User: A glutamate on one of the target's strands stands out, offering a binder both its charge and its backbone. The target is an ACT domain-containing protein from Planctomycetota, possibly just one domain of it.

Target sequence: MEVVRVPEFSIYLADRPGELAGVLEALAAAGAKVTALSVVETVNGVDRKGLVRLIGEPAEAIRRVCESVADTGAGPVSESEVLVVSLGEHPGRFREVAVRLADERVNVRYLYQCPSMMGEGARFVLRVEDPAKAEEIVRDLTLPASGTETGLGGAAGAA

Starting 90-residue minibinder: GVSYDVARKIMLAIEENKKEMLEIAEIFKDADKENVKEKAEEARKKVDEIIEKLEKKVDPKDPEALRRIKNAKNSMLTQIAMIVLWILQN

In silico complex, binder last:
Amino acid sequence: MEVVRVPEFSIYLADRPGELAGVLEALAAAGAKVTALSVVETVNGVDRKGLVRLIGEPAEAIRRVCESVADTGAGPVSESEVLVVSLGEHPGRFREVAVRLADERVNVRYLYQCPSMMGEGARFVLRVEDPAKAEEIVRDLTLPASGTETGLGGAAGAA
Amino acid sequence: GVSYDVARKIMLAIEENKKEMLEIAEIFKDADKENVKEKAEEARKKVDEIIEKLEKKVDPKDPEALRRIKNAKNSMLTQIAMIVLWILQN
């Protein structure tokens, strides 16, 4: 099980099929490897909008595409730090992660799952208020029985 | 994991959506880079039909049922986007 802290890019799009397809075309043309994606419908009065969340490599290519799309009148665009938790061959371990984060009272603003059809193993994306603490908790769960190589700061996250 | 298989299991754990997710995927059976936008539009209309049917089955004042329906919609929209991206990159 692996964990990394990475930028997630969010962009609001008009609820038109061509808007999302245009962003996806631009990402493909930029050679960006999208490793996580989420689409959330939102409603603002009578307008339906799509919130698209993107994680991938290189992050600069994704940022550039989002900024270019925003320059055409879409948006807004935001960038936030999130955790990507890769479970590999151990999909049941996400329950351990969720329980441990709850025990340590880490506030999770949202999470979503990324399907493996992008050539990656099973992954979860977590938006948390304290990414450094959450990363330490998850890394502690990845350690084998041979002990901890990165000490937790003790009382951090204790409920 | 979520591997793709476990991701599919979690999405299909919303019992009433298993059949609907397959219906959406079927729209893309013959999709390619030239028709993927049209297929995405068709798939989006299918999502709207599915969500409308689900909303008729629940108490409109039950916030938990409405949340589950919203989550199902977002999952379907995300799957459409993932399929489109895959087609555009391959």

How do the two meet?

Model: That glutamate, the target's Glu41, forms a salt bridge with binder Lys73 and a backbone hydrogen bond with binder Asn74. The rest of the binder's third helix runs along target residues 37 to 40 and on to Leu24. All structures and binding effects here are computed and would need experiments to confirm them.

User: Binder Ile14, in the first helix, has no steady contact with the target. What does I14G do?

Model: It is expected to help, and this variant becomes the parent sequence. Gly14 makes no lasting contact either, but the binder shifts and its Ile10 meets target Met117. The benefit seems indirect.

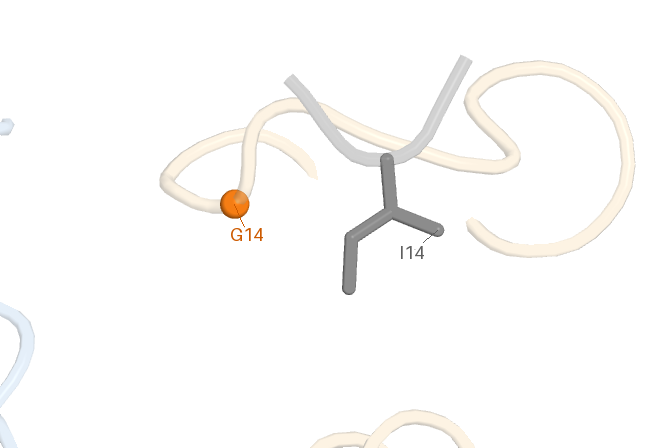
I14G, with the old binder laid onto the new pose and no target residue near enough to draw; close-ups show old side chains in gray, new ones in orange and target residues in blue. The close-ups each come from a single predicted structure, whose polar contacts are dashed; the discussion ignores those that don't recur across predictions.

User: What about N74A/T78H/M82F in the third helix? Asn74 touches target Val40 and bonds to the Glu41 backbone. Thr78 touches target Leu37 and Ser38 and bonds to the Val39 backbone, while Met82 rests on target Leu37 and Pro115.

Model: This is expected to hurt badly, and no reliable binding arrangement emerges. Replacing the side chains that hydrogen-bond to the target's strand is a plausible cause, though the mutations cannot be separated.

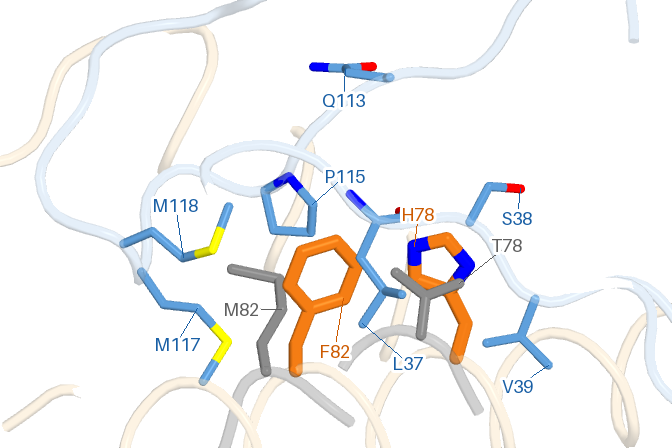
T78H and M82F near target Leu37, Ser38, Val39 and Pro115.

User: And K37M/E41I/N74F? In the second helix, Lys37 touches target Gly18 and Ala21, and the binder's own Glu41 touches target Pro17 and bonds to the Gly18 backbone. Asn74 holds the target's Glu41 backbone.

Model: The combination is expected to hurt a great deal. Met37 lies against target Ala21 and Glu25, Ile41 only grazes Pro17, and Phe74 covers target Val39 to Glu41. The new packing apparently cannot replace the lost hydrogen bonds.

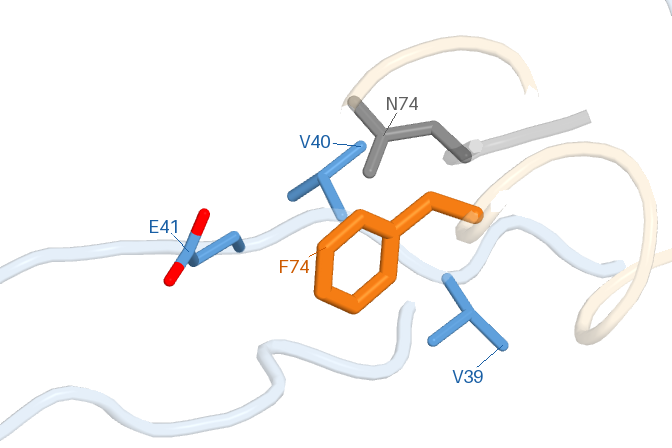
N74F beside target Val39, Val40 and Glu41.

User: Binder Arg44 forms a salt bridge with target Asp15, and binder Ala81 sits against target Leu37. How does R44Q/A81L fare?

Model: It is expected to hurt severely, leaving no dependable pose. Leucine may not fit where alanine lies so close to the target, but the lost charge could also matter.

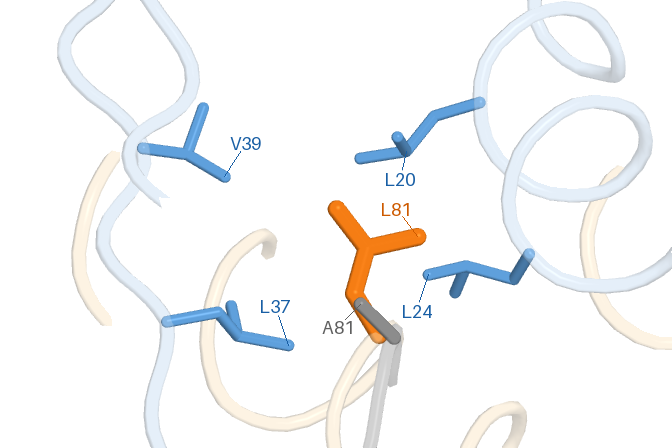
A81L among target Leu20, Leu24, Leu37 and Val39.

User: Consider K37R/A81D/L85Y. Lys37 contacts target Gly18 and Ala21, Ala81 contacts target Leu37, and Leu85 contacts target Val34.

Model: These are expected to hurt greatly, and the binder finds no convincing placement. Burying an aspartate among hydrophobic residues is usually costly, and tyrosine may crowd its site, though neither is tested alone.

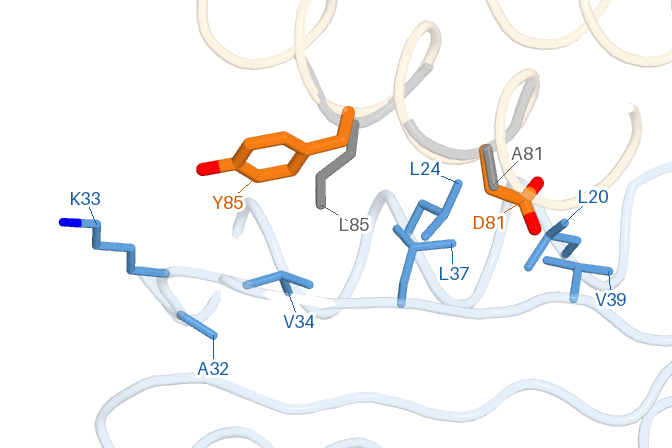
L85Y and A81D laid onto the earlier pose, near target Leu20, Leu24, Val34 and Leu37.

User: What about N74M alone, given Asn74's contact with target Val40 and its bond to the Glu41 backbone?

Model: By itself, it is expected to hurt badly. Met74 still touches target Val40, but the hydrogen bond disappears, as does binder Lys73's packing on target Glu41. This suggests that the asparagine's polar amide anchors the helix to the strand.

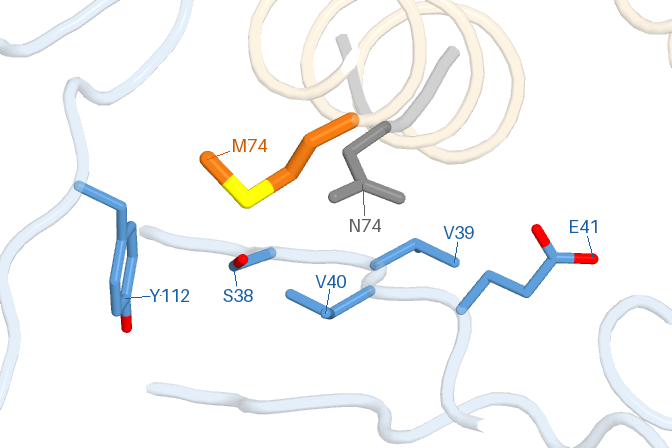
N74M beside target Val39, Val40 and Glu41.

User: Val6 rests on target Met117, and Lys37 on target Gly18 and Ala21. What happens with V6Q/K37R?

Model: The pair is expected to help and is carried forward. Gln6 has no steady contact, while Arg37 keeps target Ala21 and forms a salt bridge with Glu25. The binder moves and its Ile10 leaves target Met117. Binder Val2 now pairs backbones with target Val108, Tyr4 meets target Ala98, and Ala7 meets target Leu111. Both this new patch and the salt bridge could contribute.

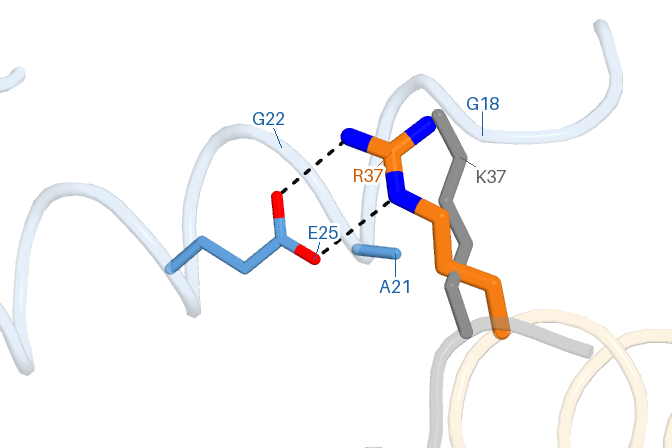
K37R near target Gly18, Ala21, Gly22 and Glu25.

User: Binder Leu77 lies on target Val39. How about L77E?

Model: That is expected to hurt. Glu77 still reaches target Val39, but binder Met11 loses target Gln113 and Phe124. A carboxylate probably suits neither the nonpolar valine nor the target's nearby Glu41.

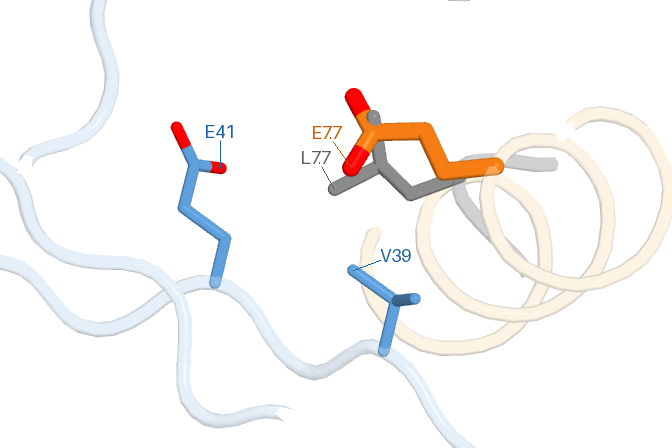
L77E beside target Val39 and Glu41.

User: What of Y4F/R37V? Tyr4 leans on target Phe94, Arg95 and Ala98, while Arg37 touches target Ala21 and pairs with Glu25.

Model: Together they are expected to hurt. Phe4 keeps target Arg95 and Ala98 but loses Phe94, and Val37 keeps only target Ala21. Either the reduced packing or the missing salt bridge could be responsible.

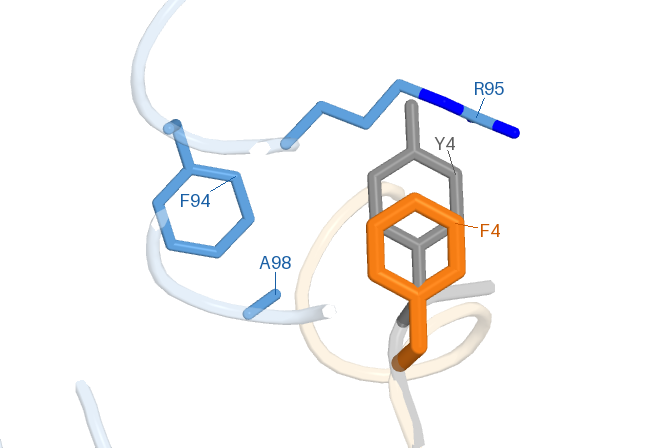
Y4F near target Phe94, Arg95 and Ala98.

User: In L12G/M82Y/V84M, Leu12 has no steady contact, Met82 touches target Leu37 and Pro115, and Val84 touches target Leu24. What is the outcome?

Model: This variant is expected to help and takes over as the parent sequence. Gly12 stays out of contact. Tyr82 keeps the methionine's partners, adds target Ala36 and hydrogen-bonds to the Leu37 backbone. Met84 reaches target Pro17, Leu20 and Ala21, and binder Ala40 also meets Pro17. Fuller coverage of the target is the likely benefit.

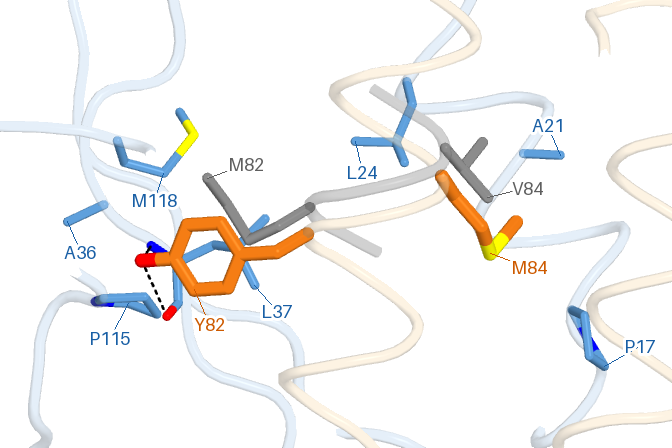
M82Y and V84M with target Pro17, Ala21, Leu24, Ala36, Leu37 and Pro115.

User: And Y4L/N74R/Y82R? Tyr4 covers target Phe94, Arg95 and Ala98. Asn74 and Tyr82 lie along the target's strand, bonding to the backbone at Glu41 and Leu37, respectively.

Model: The set is expected to hurt. Leu4 only brushes target Arg95, and neighbouring binder residues lose contacts with target Val108 and Leu111. Arg74 touches target Val40, and Arg82 target Leu37 and Pro115, but neither keeps its backbone bond. The losses probably add up.

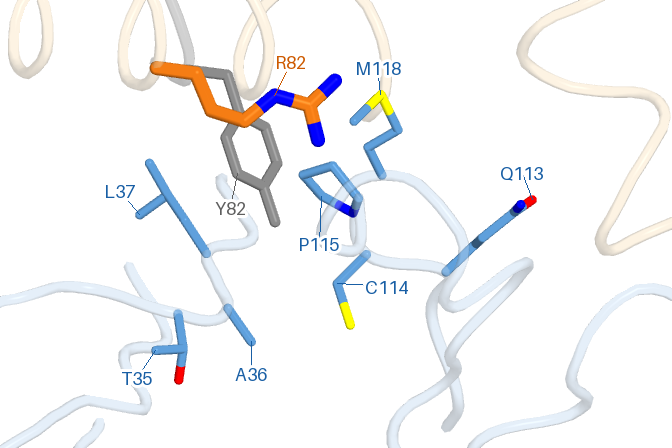
Y82R near target Ala36, Leu37 and Pro115.

User: Val2 packs and pairs backbones with target Val108, and binder Glu41 touches target Pro17. What does V2Y/E41I do?

Model: It is expected to hurt. Ile41 keeps target Pro17, but Tyr2 loses hold, and binder Met11 leaves target Phe94, Leu111 and Gln113. The ring may dislodge the binder's N-terminal end, outweighing new contacts from binder Gln89 to target Lys33 and Val34.

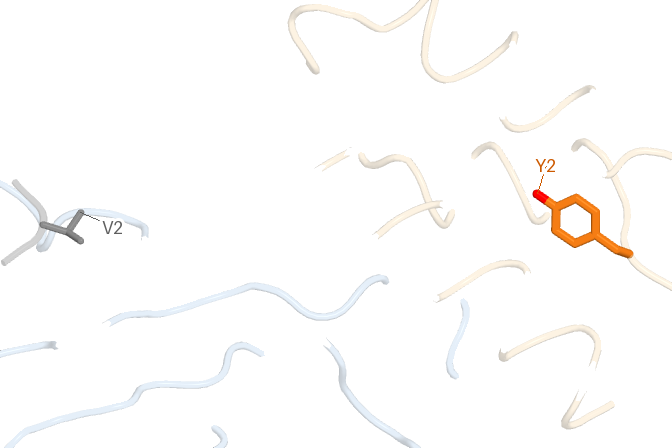
V2Y, with the old binder laid onto the new pose and no target residue close enough to show.

User: How about I10Q/M84V? Ile10 rests on target Leu111, and Met84 on target Pro17, Leu20 and Ala21.

Model: These mutations are expected to hurt. Gln10 hardly reaches target Leu111, and Val84 contacts target Ala21 and Leu24 but falls short of Pro17 and Leu20. Weaker hydrophobic packing at either site could explain it.

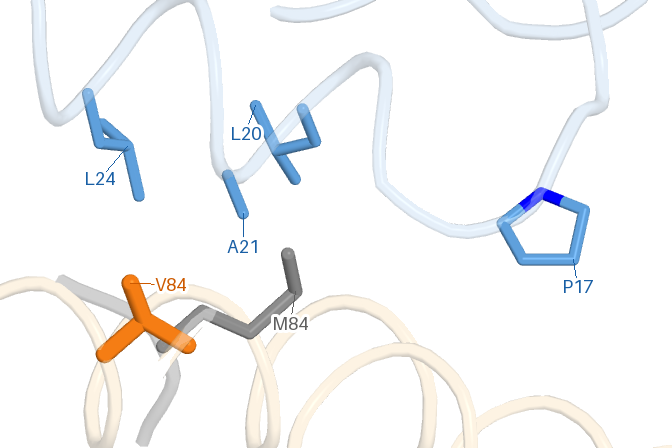
M84V near target Pro17, Leu20, Ala21 and Leu24.

User: Take M11F/D48E/T78A. Met11 nestles among target Phe94, Leu111, Gln113 and Phe124. Binder Asp48 pairs with target Arg48, and Thr78 touches target Leu37 and bonds to the Val39 backbone.

Model: The variant is expected to hurt. Glu48 preserves the salt bridge, but Phe11 only skims target Gln113, and Ala78 skims target Leu37 and Val39 without a hydrogen bond. Binder Arg44 also loses a salt bridge to target Glu41. The rigid ring and the missing hydroxyl are both suspects.

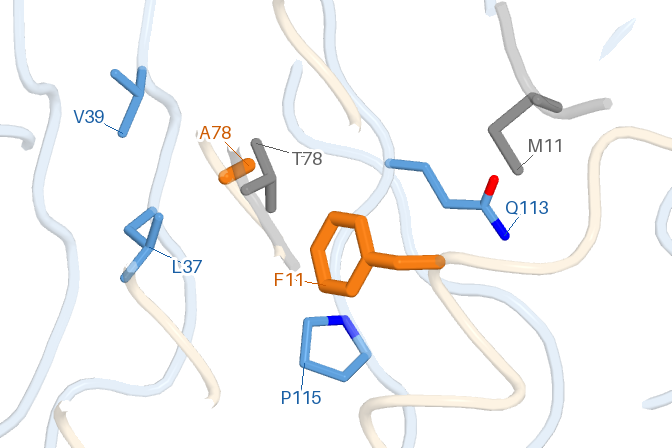
M11F and T78A, with the old binder laid onto the new pose, near target Leu37, Val39, Gln113 and Pro115.

User: Ala7 touches target Phe94 and Leu111, whereas Lys9 and Lys70 have no steady partners. What about A7L/K9R/K70Q?

Model: It is expected to make little difference, so the parent sequence stays. Leu7 adds target Ala98, Arg9 remains free, and Gln70 grazes target Glu41. Binder Val2 loses its backbone bond to target Val108, so gains and losses may cancel.

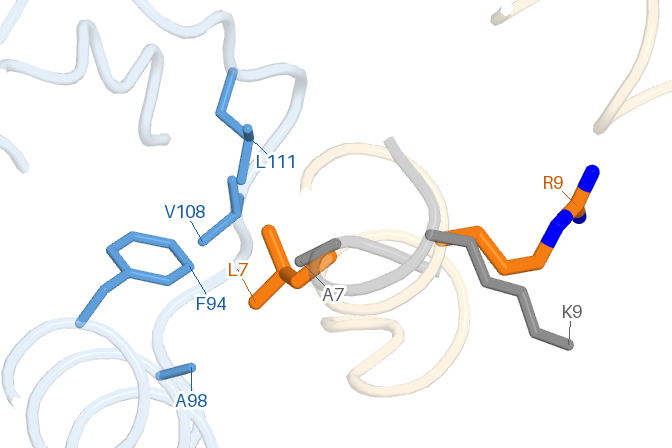
A7L and K9R, with target Phe94, Ala98, Val108 and Leu111.

User: And V2I/M11L/Y82M? Val2 holds target Val108, Met11 sits in the patch around target Leu111, and Tyr82 touches target Ala36, Leu37 and Pro115, bonding to the Leu37 backbone.

Model: The expected effect is about neutral, and the variant is not kept. Ile2 retains the backbone pairing and adds target Tyr110 and Leu111. Leu11 trades target Phe124 for Tyr112, and Met82 keeps only target Pro115. Extra packing near the N-terminus may offset what the tyrosine supplied.

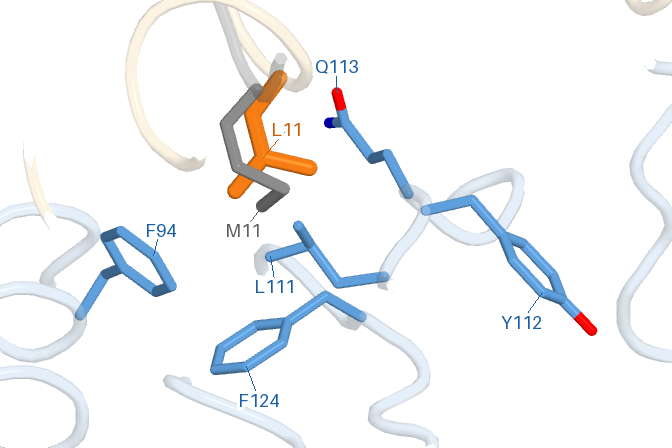
M11L among target Phe94, Leu111, Tyr112, Gln113 and Phe124.

User: Binder Glu26, Asp30 and Lys70 all lack steady target contacts. What comes of E26K/D30G/K70Q?

Model: This is expected to help, giving a new parent sequence. Lys26 and Gly30 make no steady contact, but Gln70 hydrogen-bonds to the target backbone at Glu41 and Val43, while binder Arg44 loses target Asp15. The new bonds may extend the grip along the strand. However, K70Q also appears in a neutral variant, so the other mutations may matter.

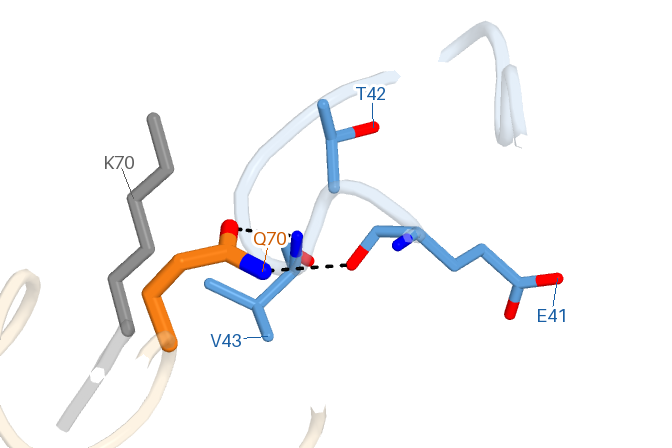
K70Q beside target Glu41, Thr42 and Val43.

User: Binder Leu66 just brushes target Val43 and Asn44. What does L66F do?

Model: Essentially no change is expected, and Leu66 stays. Phe66 has no lasting contact, suggesting that this position is peripheral.

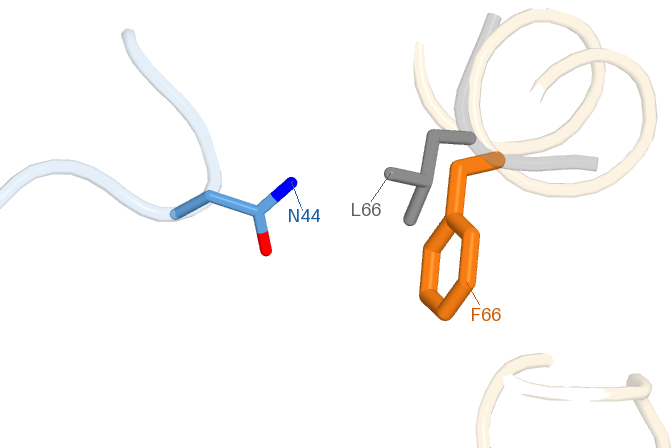
L66F near target Asn44.

User: Which design comes out best overall?

Model: The one carrying V6Q/L12G/I14G/E26K/D30G/K37R/K70Q/M82Y/V84M. It is predicted to bind far better than the starting design, with a confidently modelled interface.

Its sequence is: GVSYDQARKIMGAGEENKKEMLEIAKIFKGADKENVREKAEEARKKVDEIIEKLEKKVDPKDPEALRRIQNAKNSMLTQIAYIMLWILQN

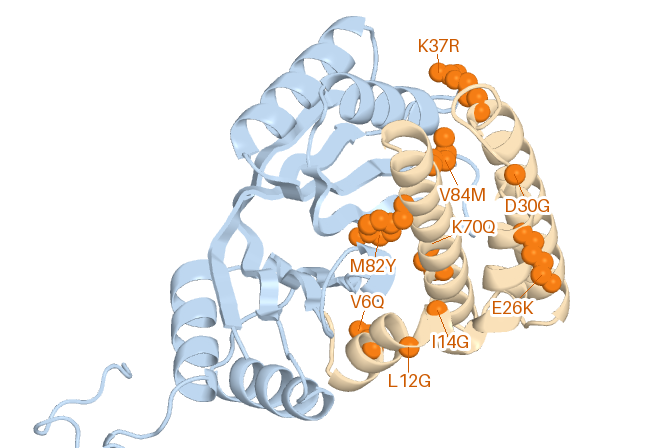
The whole final complex, with the target in pale blue, the binder in pale orange and side chains that differ from the start as orange spheres.

User: What does this target want from a binder?

Model: The predictions favor a helix whose polar side chains hydrogen-bond to the target's backbone from Leu37 to Val43. Binder Asn74 has the clearest support, with Thr78, Gln70 and Tyr82 making similar bonds, although the tyrosine appears replaceable in some company. Alongside them, the predictions favor nonpolar residues: Leu77 on target Val39, a small Ala81 on target Leu20 and Leu37, and Met84, Leu85 and Leu88 around target Ala21, Leu24 and Val34.

A further patch, around target Phe94, Val108 and Leu111, appears to suit valine or isoleucine at binder position 2, tyrosine at 4, isoleucine at 10, and methionine or leucine at 11. Complementary charges complete the modelled interface, with binder Arg37 facing target Glu25, binder Arg44 and Lys73 facing target Glu41, and binder Asp48 facing target Arg48.

The predictions argue most directly against replacing Asn74 or putting an acid at 77. Larger or charged residues at 81 and aromatic rings at 2 or 11 also look best avoided, though that evidence comes only from combined mutations.